# Antibody side chains at the surface of LeuO

The target is LeuO, a probable HTH-type transcriptional regulator from Salmonella enterica.

Target sequence: MPEVKTEKPHLLDMGKPQLRMVDLNLLTVFDAVMQEQNITRAAHTLGMSQPAVSNAVARLKVMFNDELFVRYGRGIQPTARAFQLFGSVRQALQLGAK

Starting antibody Fv, numbered sequentially along each chain: VH: EVQLEQSGAELMKPGASVKISCKATGYTITYFKMEWIKQRPGHSLEWIGEINPMNGKAYYNEKVKGKVTFTADASSNTAYMQLSSLTSEDSAVYYCARFNGPFDYWGQGTTLTVSS VL: DIELTQSPATLSVTPGDSVSLSCRASQSVDDYLHWYQQKSHESPRLLIKYASKLESGIPSRFSGSGSGTDFTLSINSVETEDFGVYFCQQDYADPLTFGGGTKLDIK

Predicted structure:
């Protein structure tokens, strides 16, 4: 399904970033980390190594300008921003899967 | 003020099932994992497992697989642990605790006694 | 599973003494090691997080040090309210594990 280029004209309206401009592979990592809240379990679900998941999370932090996940060894606590993004990310993944 | 209030003590017979509740006040449970911990008298703390109340996904210590089921109800802000096929080995104090890296808030504990 | 070995099992002291409690991990847990206090008939209370960070509301006479496999909880000038059992806990890897505890008793 082709990605729709609709809007995102202003960087100042950052409350709800336009997720259609992001790599769906990165959003898949975001989703798995939100669901597991554990790097090892997220990596297993994704079929990725832990370093690969950590690298994807680092790219997500830059993309959304937020920590997104506070890491505690095996465990993760999502930030308030990560919870705000979760609904939009899941919607974007549903559109991308078609 | 964050508080975790657990259901009261239970006296049960072997083979029965019991459901322990953990009601949160002062925060919304869907934003933090809930942990469950067992302590038998004179013993250390044993991690039973955890639930993500956002989606109901649970992870259990392998030692208790098949014994324990976690659930959560966002509308009542309450997490639950059900223990089945009770034996005397299940007699302990059970705690819920909020994950925030360490366990920053703990319930008061629920004493379970299983006697024949 | 990562085993945490606490020593000594019991430590008898007089109020005013300074003490150190040991926790040794069977493999590196980096700094993902936390300390809890449990007084008689109470639930555990978080004291130290990430080996050395004092939890809000905990008296400054408590401190933590170490990384990797060897960790220490120190209490400078023990007070009567400090008697109880102290547990270390790792969250570096599943399953989460606790040490066997160190009981701090009045001499």
């Amino acid at each position: 399904m082709p990605e729709v280029k609709t809007e995102k004209p202003h960087l100042l309206d950052m409350g709800k970033p336009q997720l259609r401009m992001v790599d769906l592979n990165l959003l898949t990592v975001f989703d798995a980390v939100m669901q597991e809240q554990n790097i090892t379990r997220a990596a297993h679900t994704l079929g990725m190594s832990q370093p690969a998941v950590s690298n994807a999370v680092a790219r997500l932090k830059v993309m959304f300008n937020d920590e997104l996940f506070v890491r505690y060894g095996r465990g993760i606590q999502p930030t308030a921003r990560a919870f705000q993004l979760f609904g939009s990310v899941r919607q974007a993944l549903q559109l991308g899967a078609k | 003020e964050v508080q975790l209030e657990q259901s009261g003590a239970e006296l049960m017979k072997p083979g029965a099932s019991v459901k322990i509740s953990c009601k949160a006040t002062g925060y919304t449970i869907t934003y933090f994992k809930m942990e469950w911990i067992k302590q038998r008298p004179g013993h250390s703390l044993e991690w039973i497992g955890e639930i993500n109340p956002m989606n109901g996904k649970a992870y259990y210590n392998e030692k208790v697989k098949g014994k324990v089921t976690f659930t959560a109800d966002a509308s009542s802000n309450t997490a639950y642990m059900q223990l089945s096929s009770l034996t005397s080995e299940d007699s302990a104090v059970y705690y819920c605790a909020r994950f925030n890296g360490p366990f920053d808030y703990w319930g008061q504990g629920t004493t379970l006694t299983v006697s024949s | 599973d990562i085993e945490l070995t606490q020593s000594p099992a019991t430590l008898s002291v007089t109020p005013g003494d300074s003490v150190s409690l040991s926790c040794r991990a069977s493999q590196s847990v980096d700094d993902y090691l936390h300390w809890y206090q449990q007084k008689s008939h109470e639930s555990p209370r978080l004291l130290i997080k990430y080996a050395s960070k004092l939890e809000s509301g905990i008296p400054s006479r408590f401190s933590g040090s170490g990384s990797g496999t060897d960790f220490t909880l120190s209490i400078n000038s023990v007070e009567t309210e400090d008697f109880g059992v102290y547990f270390c806990q790792q969250d570096y890897a599943d399953p989460l594990t606790f040490g066997g505890g160190t009981k701090l008793d009045i001499k």

All structures and effects here come from comparing computed predictions, and none is measured.

## The heavy-chain loops

What is the predicted verdict on heavy-chain N52→D? Strongly detrimental. In CDR-H2, N52 hydrogen-bonds to the backbone of target Q35, while the variant cannot be placed reliably on LeuO. Aspartate keeps the shape but replaces a hydrogen-bond donor with a negative charge, probably a poor match for backbone oxygens.

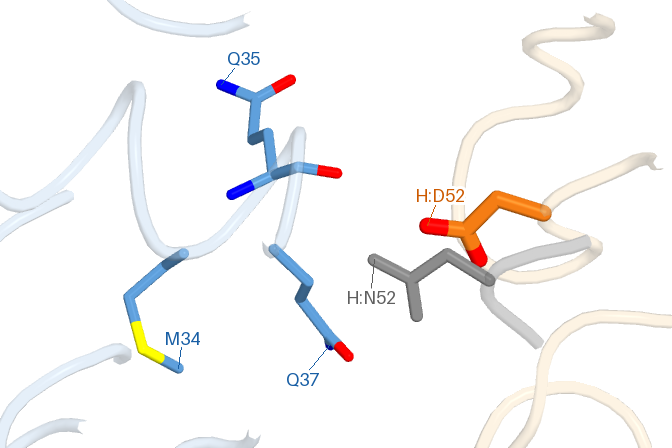
Heavy-chain N52→D near target M34, Q35 and Q37, with the old side chain gray, the new one orange and target residues blue. Here and below, any dashes link polar atoms that lie close in one sampled model; the text counts only contacts that most of the models share.

How is predicted binding affected by heavy-chain Y31→N and F32→W? Very negatively. In CDR-H1, Y31 rests against target F83 and makes a backbone hydrogen bond to Q77, which F32 also contacts. No dependable complex emerges. Losing one ring or enlarging the other could be responsible.

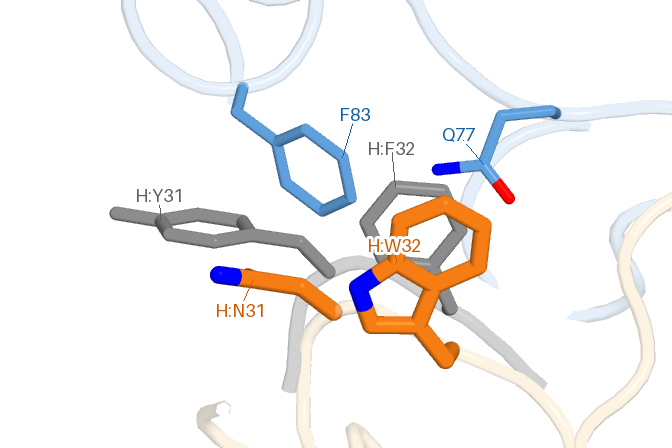
Heavy-chain Y31→N and F32→W beside target Q77 and F83.

Suppose someone swaps in heavy-chain T28→D and F99→D. Would that be an upgrade for predicted binding? No, a large downgrade. T28 has no consistent target contact, but F99 in CDR-H3 lies against target Y72 and G75. The variant's position is uncertain. Trading that ring for a small acid is the likelier cause, though neither swap is tested alone.

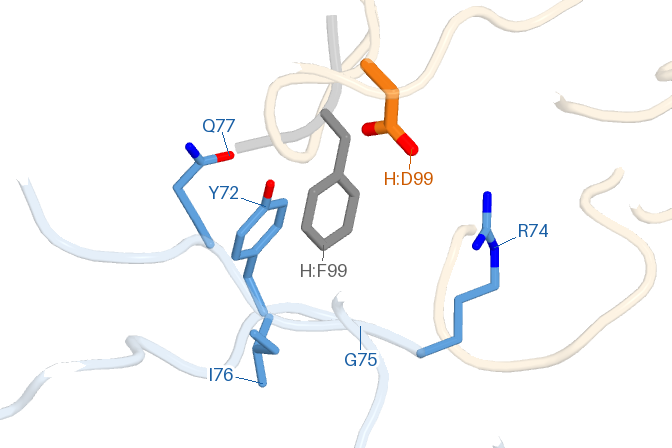
Heavy-chain F99→D with target Y72, R74, G75, I76 and Q77.

## CDR-L3 and its neighbors

What is the computed verdict on heavy-chain N100→F with light-chain D94→S? Highly detrimental. N100 only grazes target Y72 and Q77. D94, in CDR-L3, hydrogen-bonds to target N38 and forms salt bridges with R41 and R74. The model finds no convincing fit, perhaps because serine cannot supply the charge, although the bulky phenylalanine may contribute.

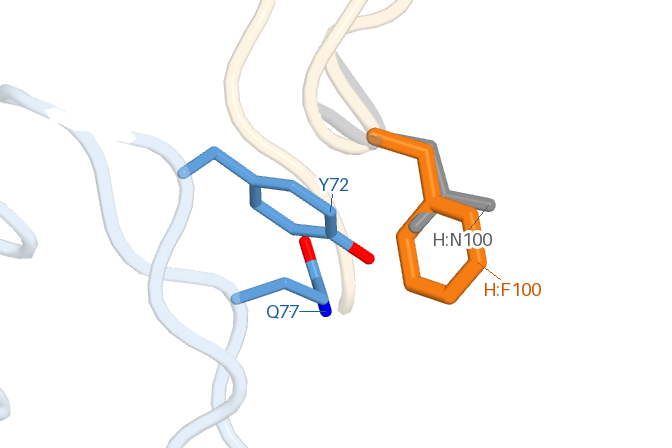
Heavy-chain N100→F near target Y72 and Q77, with the variant overlaid on the baseline pose.

How do heavy-chain Y59→N and light-chain D94→L affect modelled binding? Very negatively. In the baseline, Y59 of CDR-H2 leans on target R41 while D94 pairs with its charge. The variant has no reliable placement. Both swaps remove a partner of the same arginine, so either could explain the loss.

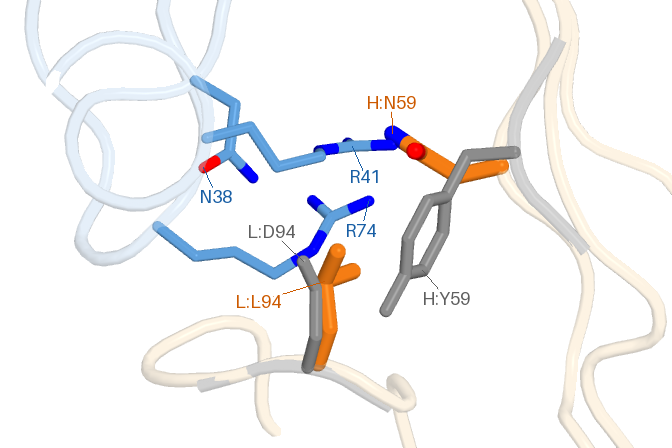
Light-chain D94→L and heavy-chain Y59→N near target N38, R41 and R74, overlaid on the baseline pose.

Would heavy-chain N100→A with light-chain D91→E be a predicted upgrade? No, a steep downgrade. N100 is a marginal contact, and D91 makes a backbone-to-backbone hydrogen bond with target R74. No trustworthy arrangement results. Glutamate keeps the charge and could keep that bond, so the contacts leave this loss unexplained.

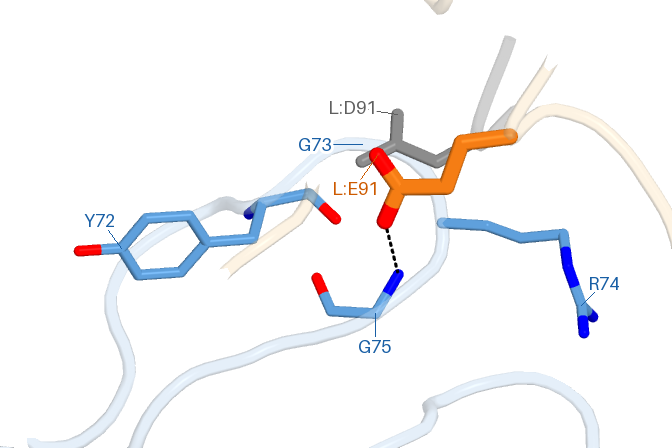
Light-chain D91→E beside target Y72, G73, R74 and G75.

## Contacts around F83, R74, Q35 and Y72

What is the modelled verdict on heavy-chain Y31→L alone? Strongly detrimental. The variant no longer settles clearly on the target. Leucine is hydrophobic and could still make the backbone bond to target Q77, which suggests that tyrosine's side chain matters, perhaps through its flat ring against target F83.

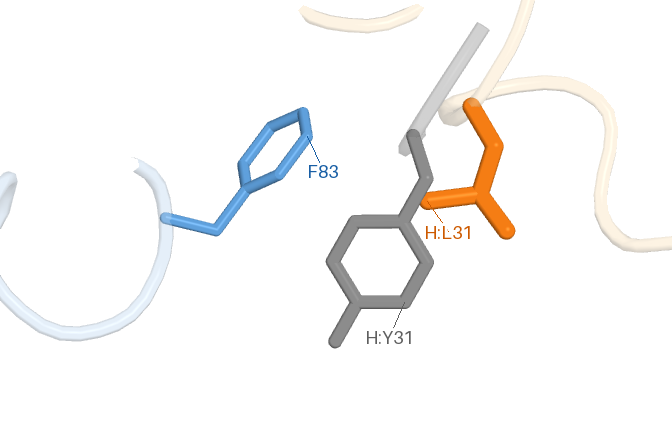
Heavy-chain Y31→L next to target F83.

How is predicted binding affected by light-chain Y92→N and L96→V? Positively, and this variant becomes the baseline. Y92's backbone hydrogen bond to target R74 goes, and N92 merely brushes G73 and R74. V96 keeps leucine's contact with R74. Light-chain D91 now nestles against that arginine while D94 loses its close packing there, and heavy-chain K33 gains a hydrogen bond to the backbone of target E36. Smaller side chains may let CDR-L3 settle better, but the credit belongs to the pair.

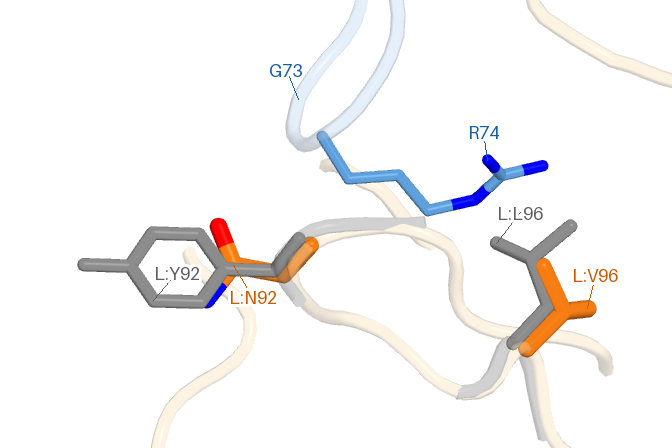
Light-chain Y92→N and L96→V beside target G73 and R74.

Suppose heavy-chain N55→S and N100→G go in next. Is an upgrade expected? Yes, and both swaps join the baseline. N55 hydrogen-bonds to both the backbone and side chain of target Q35, whereas S55 keeps the backbone bond and sits snugly against the residue. G100 gives up asparagine's faint contacts with target Y72 and Q77. A closer fit or a more flexible CDR-H3 might help, but the effects cannot be separated.

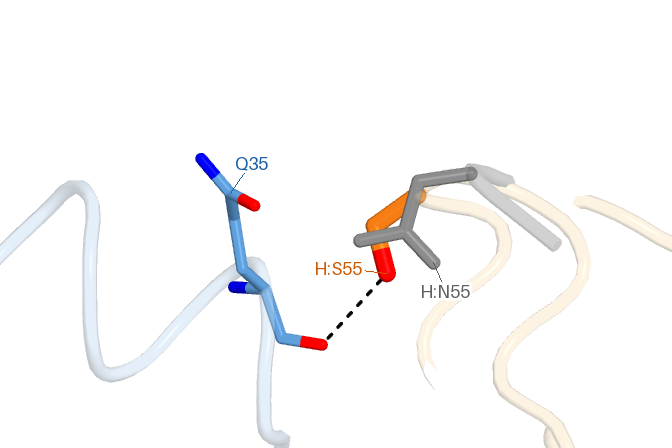
Heavy-chain N55→S beside target Q35.

What is the predicted verdict on heavy-chain G101→V with F103→D? Detrimental. G101 only skims target Y72, while valine presses against Y72 and Q77. Aspartate loses F103's slight contact with target R74. Elsewhere, heavy-chain K33 loses its bond to target E36, heavy-chain F99 leaves G75, and light-chain Y32 leaves Y72. The changes in CDR-H3 seem to add contact locally while unsettling the wider fit.

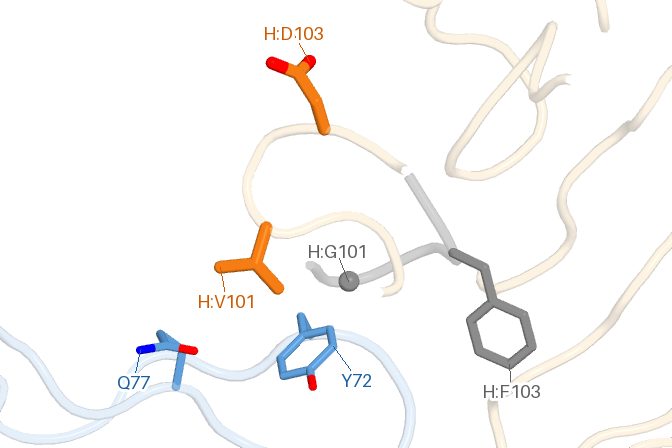
Heavy-chain G101→V and F103→D near target Y72 and Q77, with the old binder overlaid on the new pose.

## Around the target's R41 and R74

How does computed binding respond to heavy-chain K33→S and light-chain Y32→Q? Very negatively. K33 lies near the like charges of target R41 and R74, but it also hydrogen-bonds to the backbone of E36 and Q37. Y32, in CDR-L1, covers target Y72 and G73. The variant has no well-defined position, so any relief from repulsion appears outweighed by losing the lysine's reach, the ring, or both.

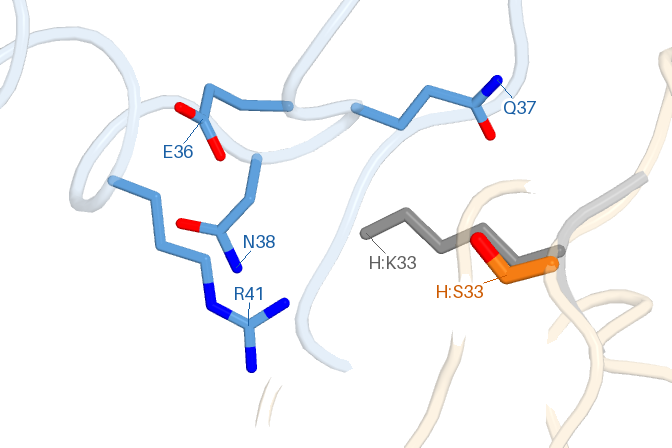
Heavy-chain K33→S with target E36, Q37, N38 and R41.

Would light-chain D94→N alone be an upgrade for predicted binding? No, a major downgrade, with no credible complex. Asparagine is similar in size and can hydrogen-bond, but it cannot form salt bridges with target R41 and R74. This points to the negative charge, which the serine and leucine variants also lack.

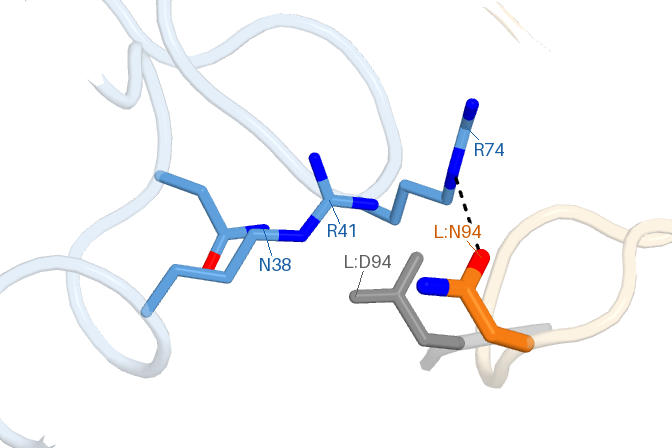
Light-chain D94→N facing target N38, R41 and R74.

What is the computed verdict on heavy-chain Y59→A with light-chain V96→Y? Highly detrimental. In the baseline, Y59 supports target R41 and V96 touches R74, but the variant's placement is unresolved. Alanine may leave a gap at one arginine, or tyrosine may crowd the other.

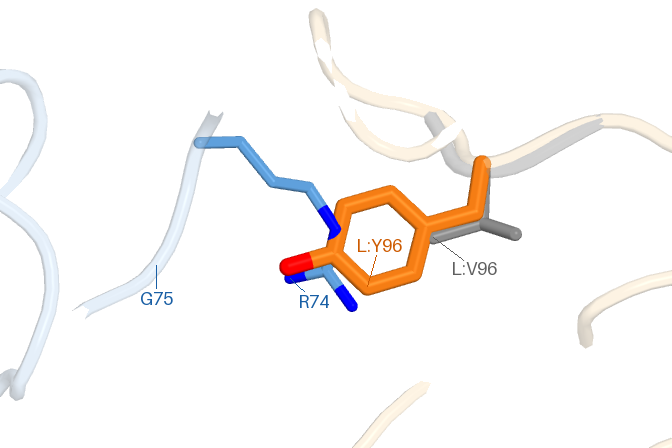
Light-chain V96→Y near target R74 and G75, overlaid on the baseline pose.

How is modelled binding affected by heavy-chain Y31→F and light-chain D94→Y? Very negatively, with no reliable fit. Phenylalanine retains a ring for target F83, but tyrosine removes the charge facing R41 and R74. Since neutralizing D94 is enough for a large predicted loss, this says little about Y31's hydroxyl.

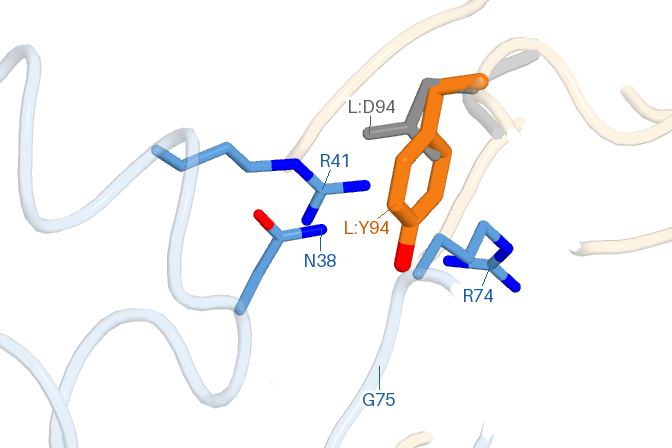
Light-chain D94→Y near target N38, R41, R74 and G75, overlaid on the baseline pose.

## Aromatic side chains beside Y72

Suppose someone tries heavy-chain Y59→M and light-chain Y32→W. Is that a predicted upgrade? No, a large downgrade. The tyrosines contact target R41 and the Y72–G73 stretch, respectively, and the model cannot position the variant with any certainty. Methionine lacks a flat face and tryptophan needs more room, so either may fit poorly.

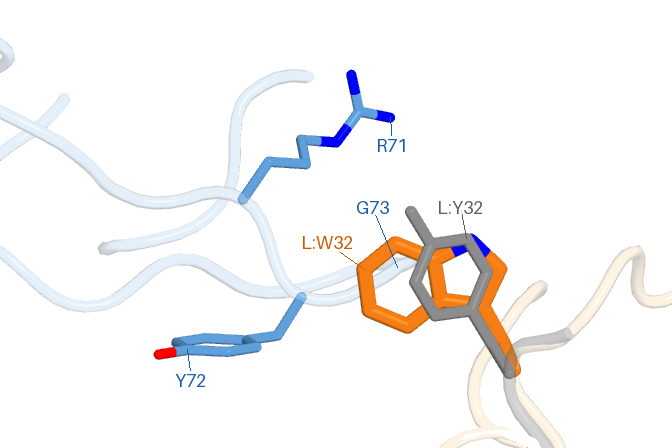
Light-chain Y32→W near target R71, Y72 and G73, overlaid on the baseline pose.

What is the predicted verdict on heavy-chain F99→Y? Beneficial, and the swap is kept. The ring stays against target Y72 and G75, and tyrosine adds a hydrogen bond to G75's backbone. Light-chain Y32 also gains packing and a hydrogen bond with target R71, while light-chain Y50 bonds to Y72's backbone. The added hydroxyl probably anchors this target loop while preserving the fit that aspartate would give up.

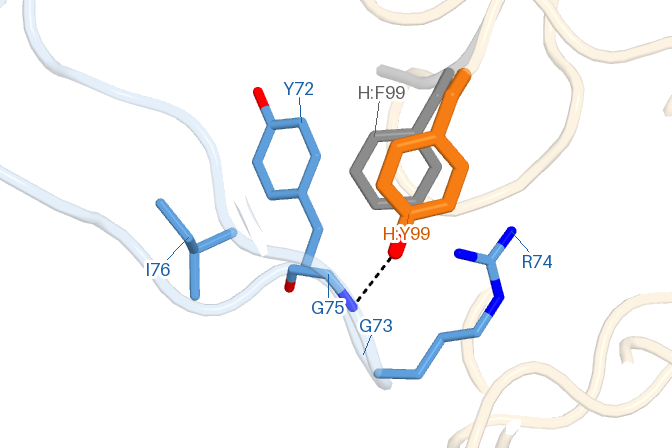
Heavy-chain F99→Y with target Y72, G73, R74, G75 and I76.

## What LeuO wants from a binder

The best design carries heavy-chain N55→S, N100→G and F99→Y with light-chain Y92→N and L96→V. It is predicted to bind far better than the start, with a confidently modelled interface.

Final sequence: VH: EVQLEQSGAELMKPGASVKISCKATGYTITYFKMEWIKQRPGHSLEWIGEINPMSGKAYYNEKVKGKVTFTADASSNTAYMQLSSLTSEDSAVYYCARYGGPFDYWGQGTTLTVSS VL: DIELTQSPATLSVTPGDSVSLSCRASQSVDDYLHWYQQKSHESPRLLIKYASKLESGIPSRFSGSGSGTDFTLSINSVETEDFGVYFCQQDNADPVTFGGGTKLDIK

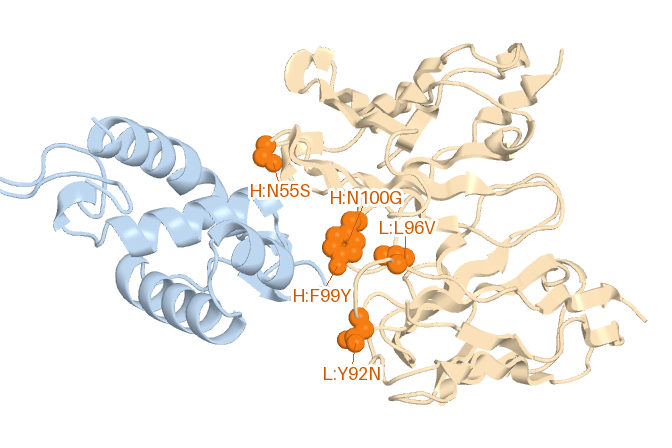
The whole final complex, with the target pale blue, the binder pale orange and side chains that differ from the start as orange spheres.

The predictions favor acids around target R41 and R74. Light-chain D94 has the clearest support. In the final model, heavy-chain E50 also pairs with both arginines, and heavy-chain E35 and light-chain D91 pair with R74.

They favor tyrosine at heavy-chain 99, joined by light-chain Y32 and Y50 along the target's R71–G75 stretch. Heavy-chain Y31 and M54 cover target F83, while heavy-chain N52, S55 and K33 offer hydrogen bonds to the backbone from M34 to Q37. Smaller residues at light-chain 92 and 96 and heavy-chain 55 and 100 are favored in the pairs tested.

The clearest things to avoid are a neutral residue at light-chain 94, aspartate at heavy-chain 52 and leucine at heavy-chain 31. Replacing heavy-chain K33 or Y59, or light-chain Y32 or D91, also looks risky, though that evidence comes only from paired swaps.